The target is a dinitrogenase iron-molybdenum cofactor biosynthesis protein from Desulfurobacteriaceae. The site of interest is a helix bearing both hydrophobic and acidic side chains, together with its flanking loops and part of a neighbouring helix. The binder is a nanobody (VHH) of 117 residues, numbered sequentially rather than by an antibody scheme.

Target sequence: MKVAVPILDTEVQGKKLVNAHFGKSNYFAIVDIATEKLEVVKNPGLHLERGRGMLIADMFSEKNVKAVLVKEMGPGSFDKIRNILGIKVYLIPPQVKFLDDAIKKFKKGELEELLEPNEDRH

Starting nanobody: EVQLVESGGGLVQPGGSLTLSCAASGFTFSTYTMAWYRQAPGKKRELVAFILTNGRTGYMDSVKGRFTISRDNAKNSVYLQMNSLRAEDTAVYYCAALDREESKVSWGQGTLVTVSS

Predicted starting complex, target first:
């Protein structure tokens, strides 16, 4: 199964960092949980005024993403990803900084599923 | 240049049906995700339905089971079959083409659907 995580542009000693922001993230890491292969994908909706969440959701669907790990997600993106496409959304704890650590927690079933958006509508 | 032309809007009674059409040109239609949005007076434009390049579709909850999006790549067209129409479906309906490579949404000019007794 494939999992998507918003990541920062910058790395620490070659390790990728989780971006706290979903829709404004320049990149997403798409991780195949079985093989641990990583694909870094440019955010297709980064500079849009309208349709950002739809382009992100479209890209996730085409890449067969089944889960998204986030620190927060706004209502527009949540509606398209979780409610329309059925892609599950999981919450990364605030203290988890590295992509690898977020993925390890997901594989262990340690992340709580987000059932409603947790970012203001702006 | 991307061009999207909607048609098929009109006045219909509650419980009635309409088929909206969107004719597309100026791009490789089969490689784009297509969508229908709508905007009622005083409200934000909202997604109604979408159809991905792989044929997967999605709908807002209030139209599920009543509306069907489809595409005909040979005719460069996307359709919205609207059944069991309600007053709340009254809006201007917009065809949209989603360009992931250039990070933009191209819009048609809209077609008005009015559901009234």
């Amino acid at each position: 199964m494939k999992v998507a995580v918003p990541i920062l542009d910058t790395e620490v000693q070659g390790k990728k960092l989780v971006n706290a922001h979903f829709g404004k993230s320049n990149y997403f890491a798409i991780v195949d949980i079985a093989t641990e292969k990583l694909e870094v994908v440019k955010n297709p909706g980064l500079h849009l005024e309208r349709g950002r969440g739809m382009l992100i959701a479209d890209m996730f669907s085409e890449k067969n993403v089944k889960a998204v790990l986030v620190k927060e997600m706004g209502p527009g993106s949540f509606d398209k990803i979780r409610n329309i496409l059925g892609i599950k959304v999981y919450l990364i704890p605030p203290q988890v900084k590295f992509l690898d650590d977020a993925i390890k927690k997901f594989k262990k079933g340690e992340l709580e599923e987000l059932l409603e958006p947790n970012e203001d509508r702006h | 240049e991307v061009q999207l032309v909607e048609s098929g809007g009109g006045l219909v009674q509650p419980g009635g049906s309409l088929t909206l059409s969107c004719a597309a040109s100026g791009f490789t239609f089969s490689t784009y995700t297509m969508a229908w949005y709508r905007q009622a007076p005083g409200k934000k434009r909202e997604l109604v339905a979408f159809i991905l390049t792989n044929g997967r579709t999605g709908y807002m909850d209030s139209v599920k089971g009543r509306f069907t999006i489809s595409r005909d790549n040979a005719k460069n067209s996307v359709y919205l079959q609207m059944n069991s129409l309600r007053a709340e479906d009254t809006a201007v309906y917009y065809c949209a083409a989603l360009d992931r490579e250039e990070s933009k949404v191209s819009w048609g000019q809209g077609t008005l659907v009015t559901v009234s007794s």

On the target, the main helix presents M54, L55, D58, M59 and E62, the preceding loop P44 and R50, and the neighbouring helix K80, I84 and L85. All structures and affinity changes here are computed, and none has been measured. Each step makes one substitution in the reference, the best design so far, beginning with the starting nanobody.

Step 1 is R100L, in CDR3. The binder's arginine lies against target P44, L55, D58 and M59 and forms salt bridges with D58 and E62. Predicted affinity decreases sharply, and the reference stands. The variant has no reliably modelled pose, but leucine lacks both the reach and the polar tip that probably suit this partly acidic surface.

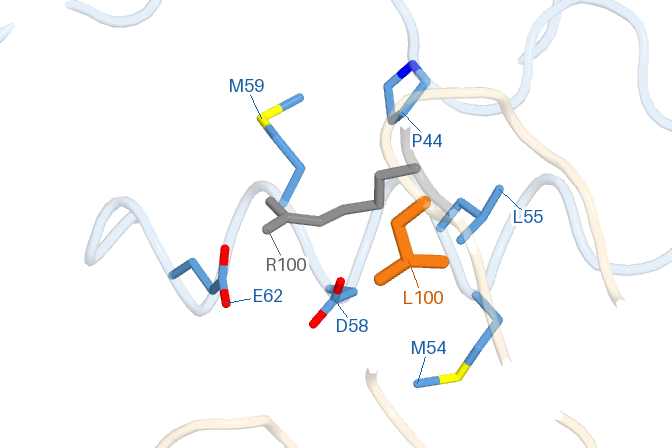
R100L laid onto the reference pose, with the old side chain gray, the new one orange, and target P44, M54, L55, D58, M59 and E62 blue. Throughout, dashed lines are the polar contacts of just the one model drawn; the text counts only contacts that most of the models share.

Step 2, F50L, replaces a CDR2 ring that rests on target M54, I84 and L85. The predicted effect is negative, so phenylalanine stays. The new contacts are uncertain. Leucine is also hydrophobic, but may be too small to span the patch between the target's helices.

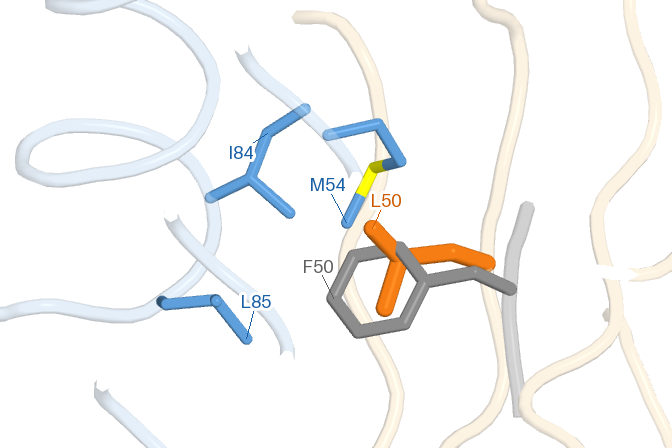
F50L beside target M54, I84 and L85.

Step 3, R100F, puts an aromatic ring in place of the arginine paired with target D58 and E62. A large decrease in predicted affinity follows, and the substitution is dropped. No dependable pose emerges; bulk apparently cannot stand in for a flexible chain with a charged end.

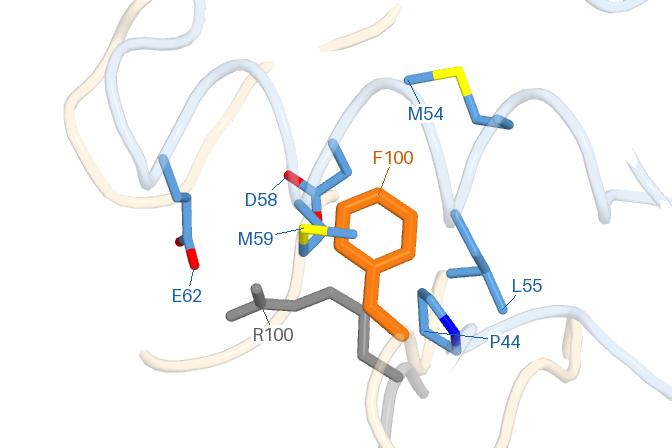
R100F laid onto the reference pose, among target P44, L55, D58, M59 and E62.

Step 4 is R56S, in CDR2, where the arginine leans on target L85 and hydrogen-bonds to its backbone. Predicted affinity increases, and the variant becomes the reference. Serine only grazes target I84 and L85, and binder R100 loses its salt bridge to target D58, so the contacts do not explain the gain. Possibly a long, charged chain is costly to hold beside this hydrophobic patch.

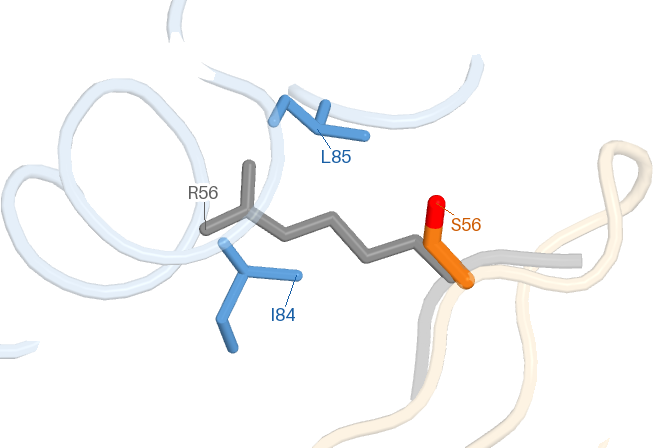
R56S near target I84 and L85, with the earlier binder laid onto the variant's pose.

In step 5, T33Y alters a CDR1 threonine that touches target M54 and hydrogen-bonds to target D58. The predicted effect is strongly negative, and threonine is retained. The variant cannot be placed with confidence. Tyrosine is probably too large for a position so close to the main helix.

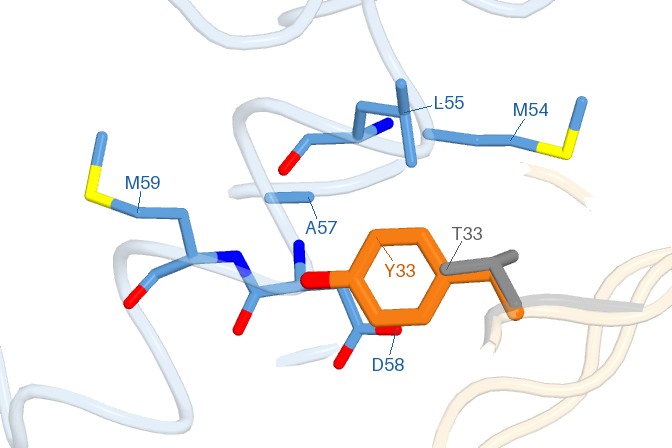
T33Y laid onto the reference pose, with target M54, L55, A57, D58 and M59.

Step 6, S56G, removes the side chain that brushes target I84 and L85. Predicted affinity decreases, so serine remains. Glycine makes no consistent contact, and binder R45 now sits near target R50, a like charge. The added backbone freedom may also loosen CDR2.

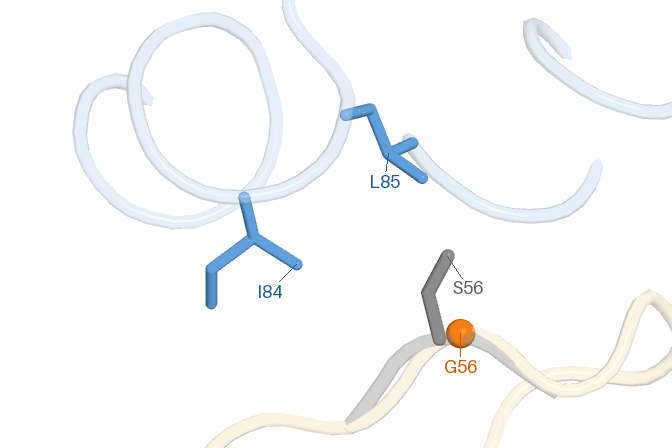
S56G beside target I84 and L85.

Step 7 is S103D, at a CDR3 serine that hydrogen-bonds to the backbone of target P44. Predicted affinity falls steeply, leaving the reference unchanged. With no trustworthy pose, the reason is an inference: aspartate cannot donate a hydrogen bond to a backbone carbonyl, and its charge would be unwelcome there.

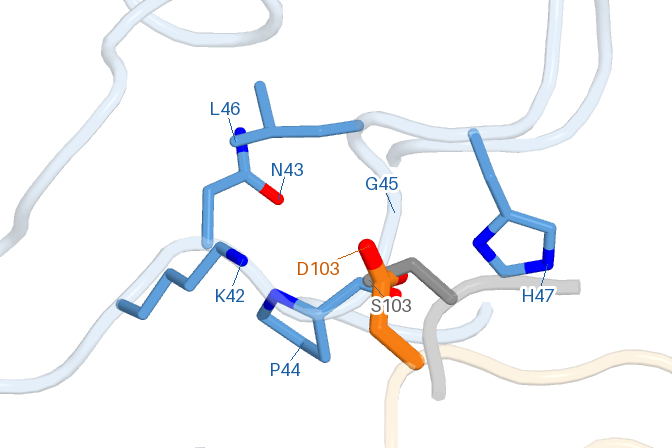
S103D beside the target loop from K42 to H47.

Step 8, D99S, changes a CDR3 aspartate in marginal contact with target L55. The predicted effect is positive, and S99 is carried forward. Serine touches that leucine just as lightly, so direct contact offers no explanation. A small, neutral residue may better suit the loop between binder L98 and R100, which both lie on the target.

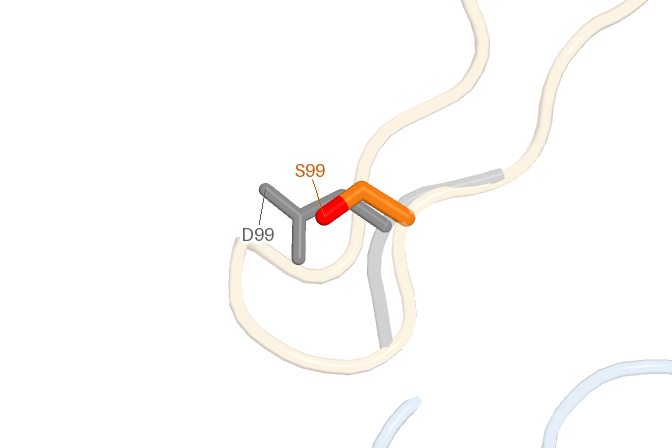
D99S, with no target residue near enough to be drawn.

Step 9, S99R, exchanges that serine at the fringe of target L55 for arginine. Predicted affinity decreases, and the reference keeps serine. The arginine also barely reaches the target, so it seems to add bulk and charge without finding a partner.

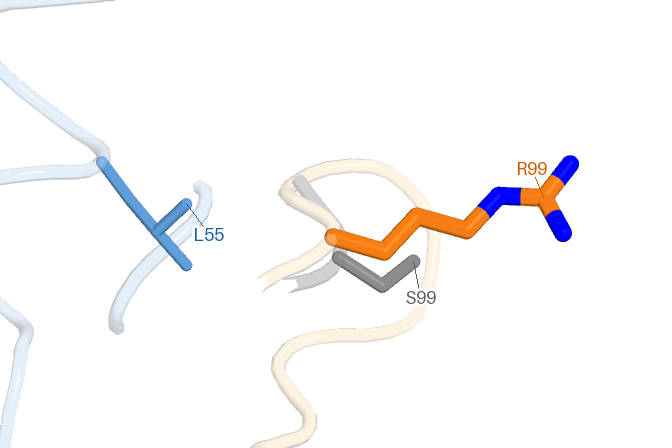
S99R with target L55.

Step 10 is F50D. In the current reference, the ring contacts target M54, K80 and I84. The predicted effect is large and negative, and the variant is set aside. Its pose is unresolved, but aspartate would remove the ring and bring a charge against mostly nonpolar atoms, which may be why it costs more than leucine did.

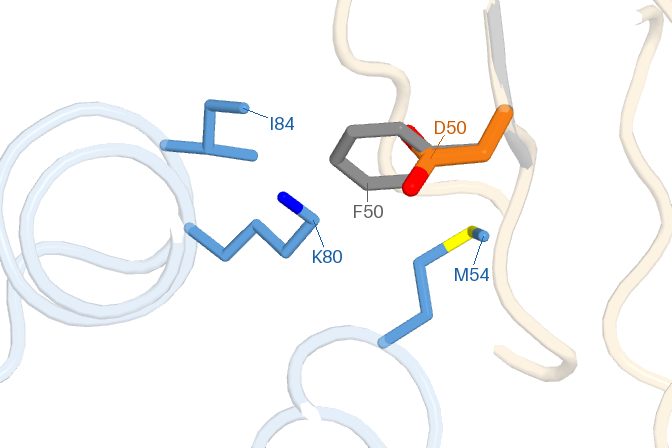
F50D laid onto the reference pose, with target M54, K80 and I84.

Step 11, R100I, replaces an arginine that now rests on target P44, L55 and M59 and pairs with target E62. Predicted affinity decreases greatly, so arginine stays. No reliable pose is obtained. As with leucine and phenylalanine, hydrophobic character alone appears insufficient here.

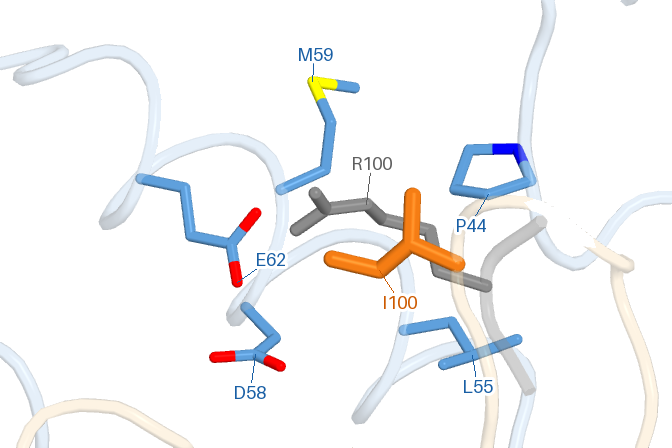
R100I among target P44, L55, D58, M59 and E62.

Step 12 is N54R, at a CDR2 asparagine that hydrogen-bonds to target S61. Predicted affinity increases, giving a new reference. The arginine lies along target S61 and E62 and hydrogen-bonds to the S61 backbone and to target N64. Binder T53 gains a hydrogen bond to target E62, while binder R100 loses its salt bridge there. The longer side chain probably helps by reaching polar groups at the end of the helix.

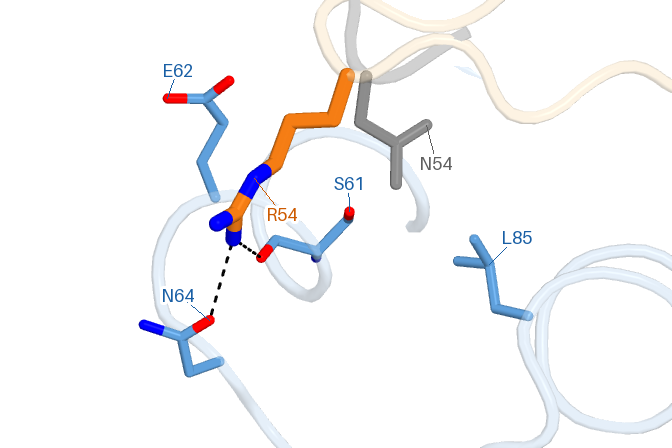
N54R with target S61, E62, N64 and L85.

Step 13, K104S, shortens a CDR3 lysine that skims target L48. Predicted affinity is essentially unchanged, and the reference keeps lysine. Serine makes the same faint contact, suggesting that this side chain contributes little.

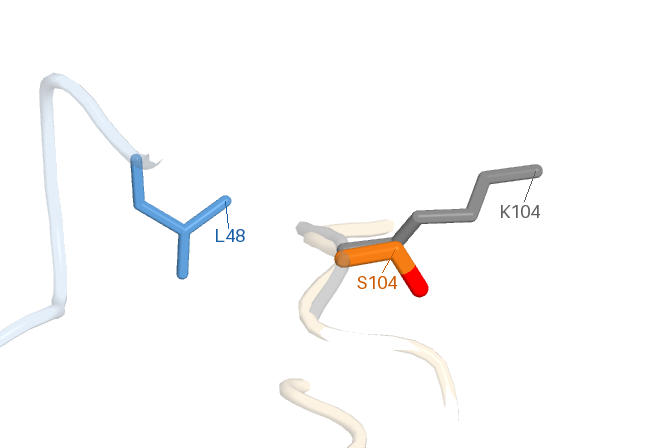
K104S beside target L48.

In step 14, R100A trims to a methyl group the side chain covering target P44, L55 and M59. The predicted effect is strongly negative, and alanine is not adopted. Of those contacts only P44 survives. Binder S103 gains contact with target H47, but this apparently cannot offset the lost packing on the helix.

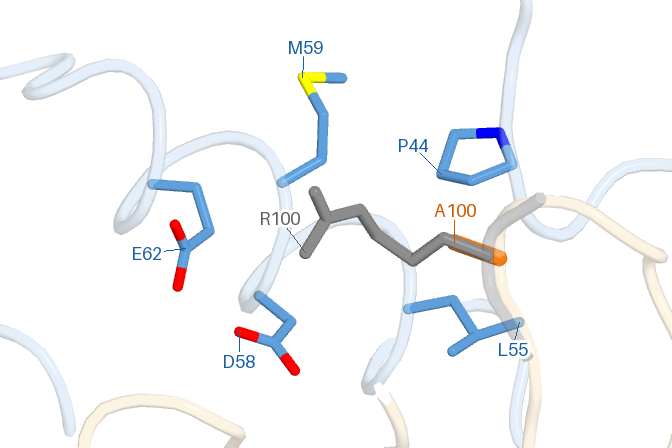
R100A among target P44, L55, D58, M59 and E62.

Step 15 is T57W, at a CDR2 threonine in glancing contact with target I84. Predicted affinity decreases sharply, and the reference stands. Tryptophan has the same slight contact, and binder R100 even regains its salt bridge to target E62, so the contacts leave the loss unexplained. The large ring might disturb the nanobody's own structure.

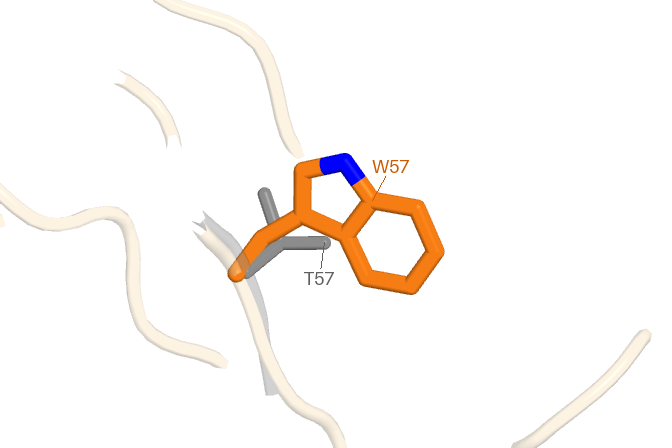
T57W, with no target residue close enough to appear.

Step 16, S99T, adds a methyl group to the serine bordering target L55. The predicted effect is negative, so serine is kept. The local contact stays marginal. Binder L52 gains contact with target A57 and binder R100 pairs with target E62, but binder T33 loses its hydrogen bond to target D58. Since serine outranks aspartate, arginine and threonine, small size may be what matters here.

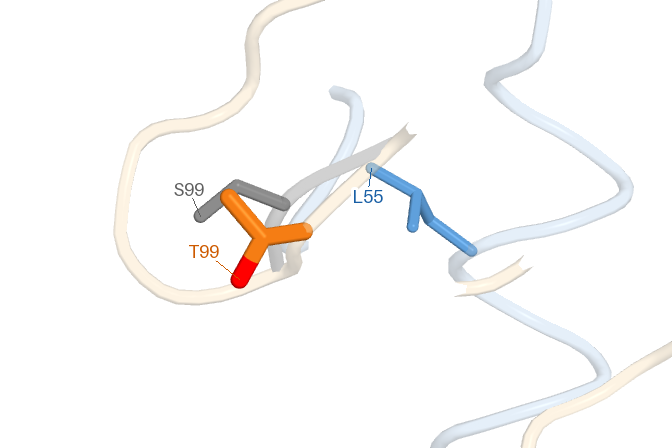
S99T with target L55.

Step 17, R100Q, puts a neutral amide in place of the arginine lying on target P44, L55 and M59. Predicted affinity decreases, and arginine remains. Glutamine holds P44 and M59 but loses L55, while binder R54 gains a hydrogen bond to the target E62 backbone and binder S103 meets target H47. A flexible, polar chain may partly imitate arginine, which would account for a milder loss than with the other replacements.

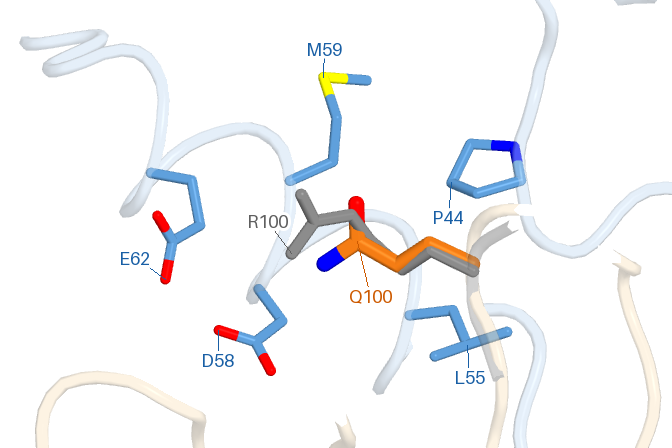
R100Q among target P44, L55, D58, M59 and E62.

Step 18, T33V, swaps hydroxyl for methyl in the threonine that touches target M54 and hydrogen-bonds to target D58. The predicted effect is positive, and valine enters the reference. It gives up the hydrogen bond but fits against target M54, L55 and D58. Binder L52 gains contact with target A57, and binder R54 adds a salt bridge to target E62 and a hydrogen bond to its backbone. Valine probably matches the nonpolar side of the helix while avoiding the bulk of tyrosine.

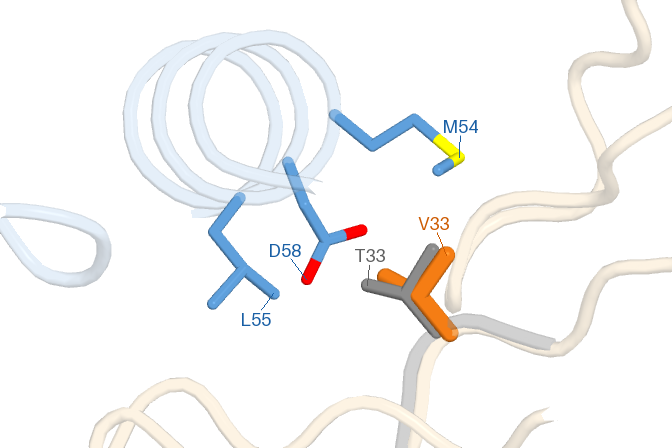
T33V against target M54, L55 and D58.

The best design overall carries T33V/N54R/R56S/D99S. Its predicted affinity is far above that of the start, and its interface is modelled with confidence.

Final nanobody: EVQLVESGGGLVQPGGSLTLSCAASGFTFSTYVMAWYRQAPGKKRELVAFILTRGSTGYMDSVKGRFTISRDNAKNSVYLQMNSLRAEDTAVYYCAALSREESKVSWGQGTLVTVSS

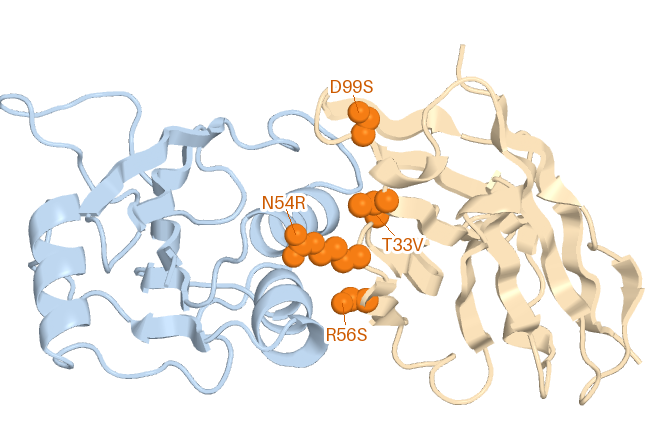
The whole final complex, with the target pale blue, the binder pale orange and the side chains that differ from the start as orange spheres.

For this target, the predictions favor hydrophobic cover around its M54 and L55, with polar partners for its D58, S61 and E62. On the binder, that means a compact valine at 33, an aromatic ring at 50 spanning the helices, and arginine at 54 reaching the end of the main helix. Arginine at 100 outranks every replacement tried, and in the final model it combines broad packing with a salt bridge to target D58. Serine at 103 supplies a hydrogen bond to the target loop. Binder A35, Y37, L47, L52, T53, L98, V105 and W107 also line the modelled interface, although no substitution tests them.

At the binder's margins, the predictions favor serine at 56 and 99 and do not distinguish lysine from serine at 104. They disfavor large rings at 33 and 57, aspartate at 50 and 103, glycine at 56, and any of the purely hydrophobic residues tried at 100.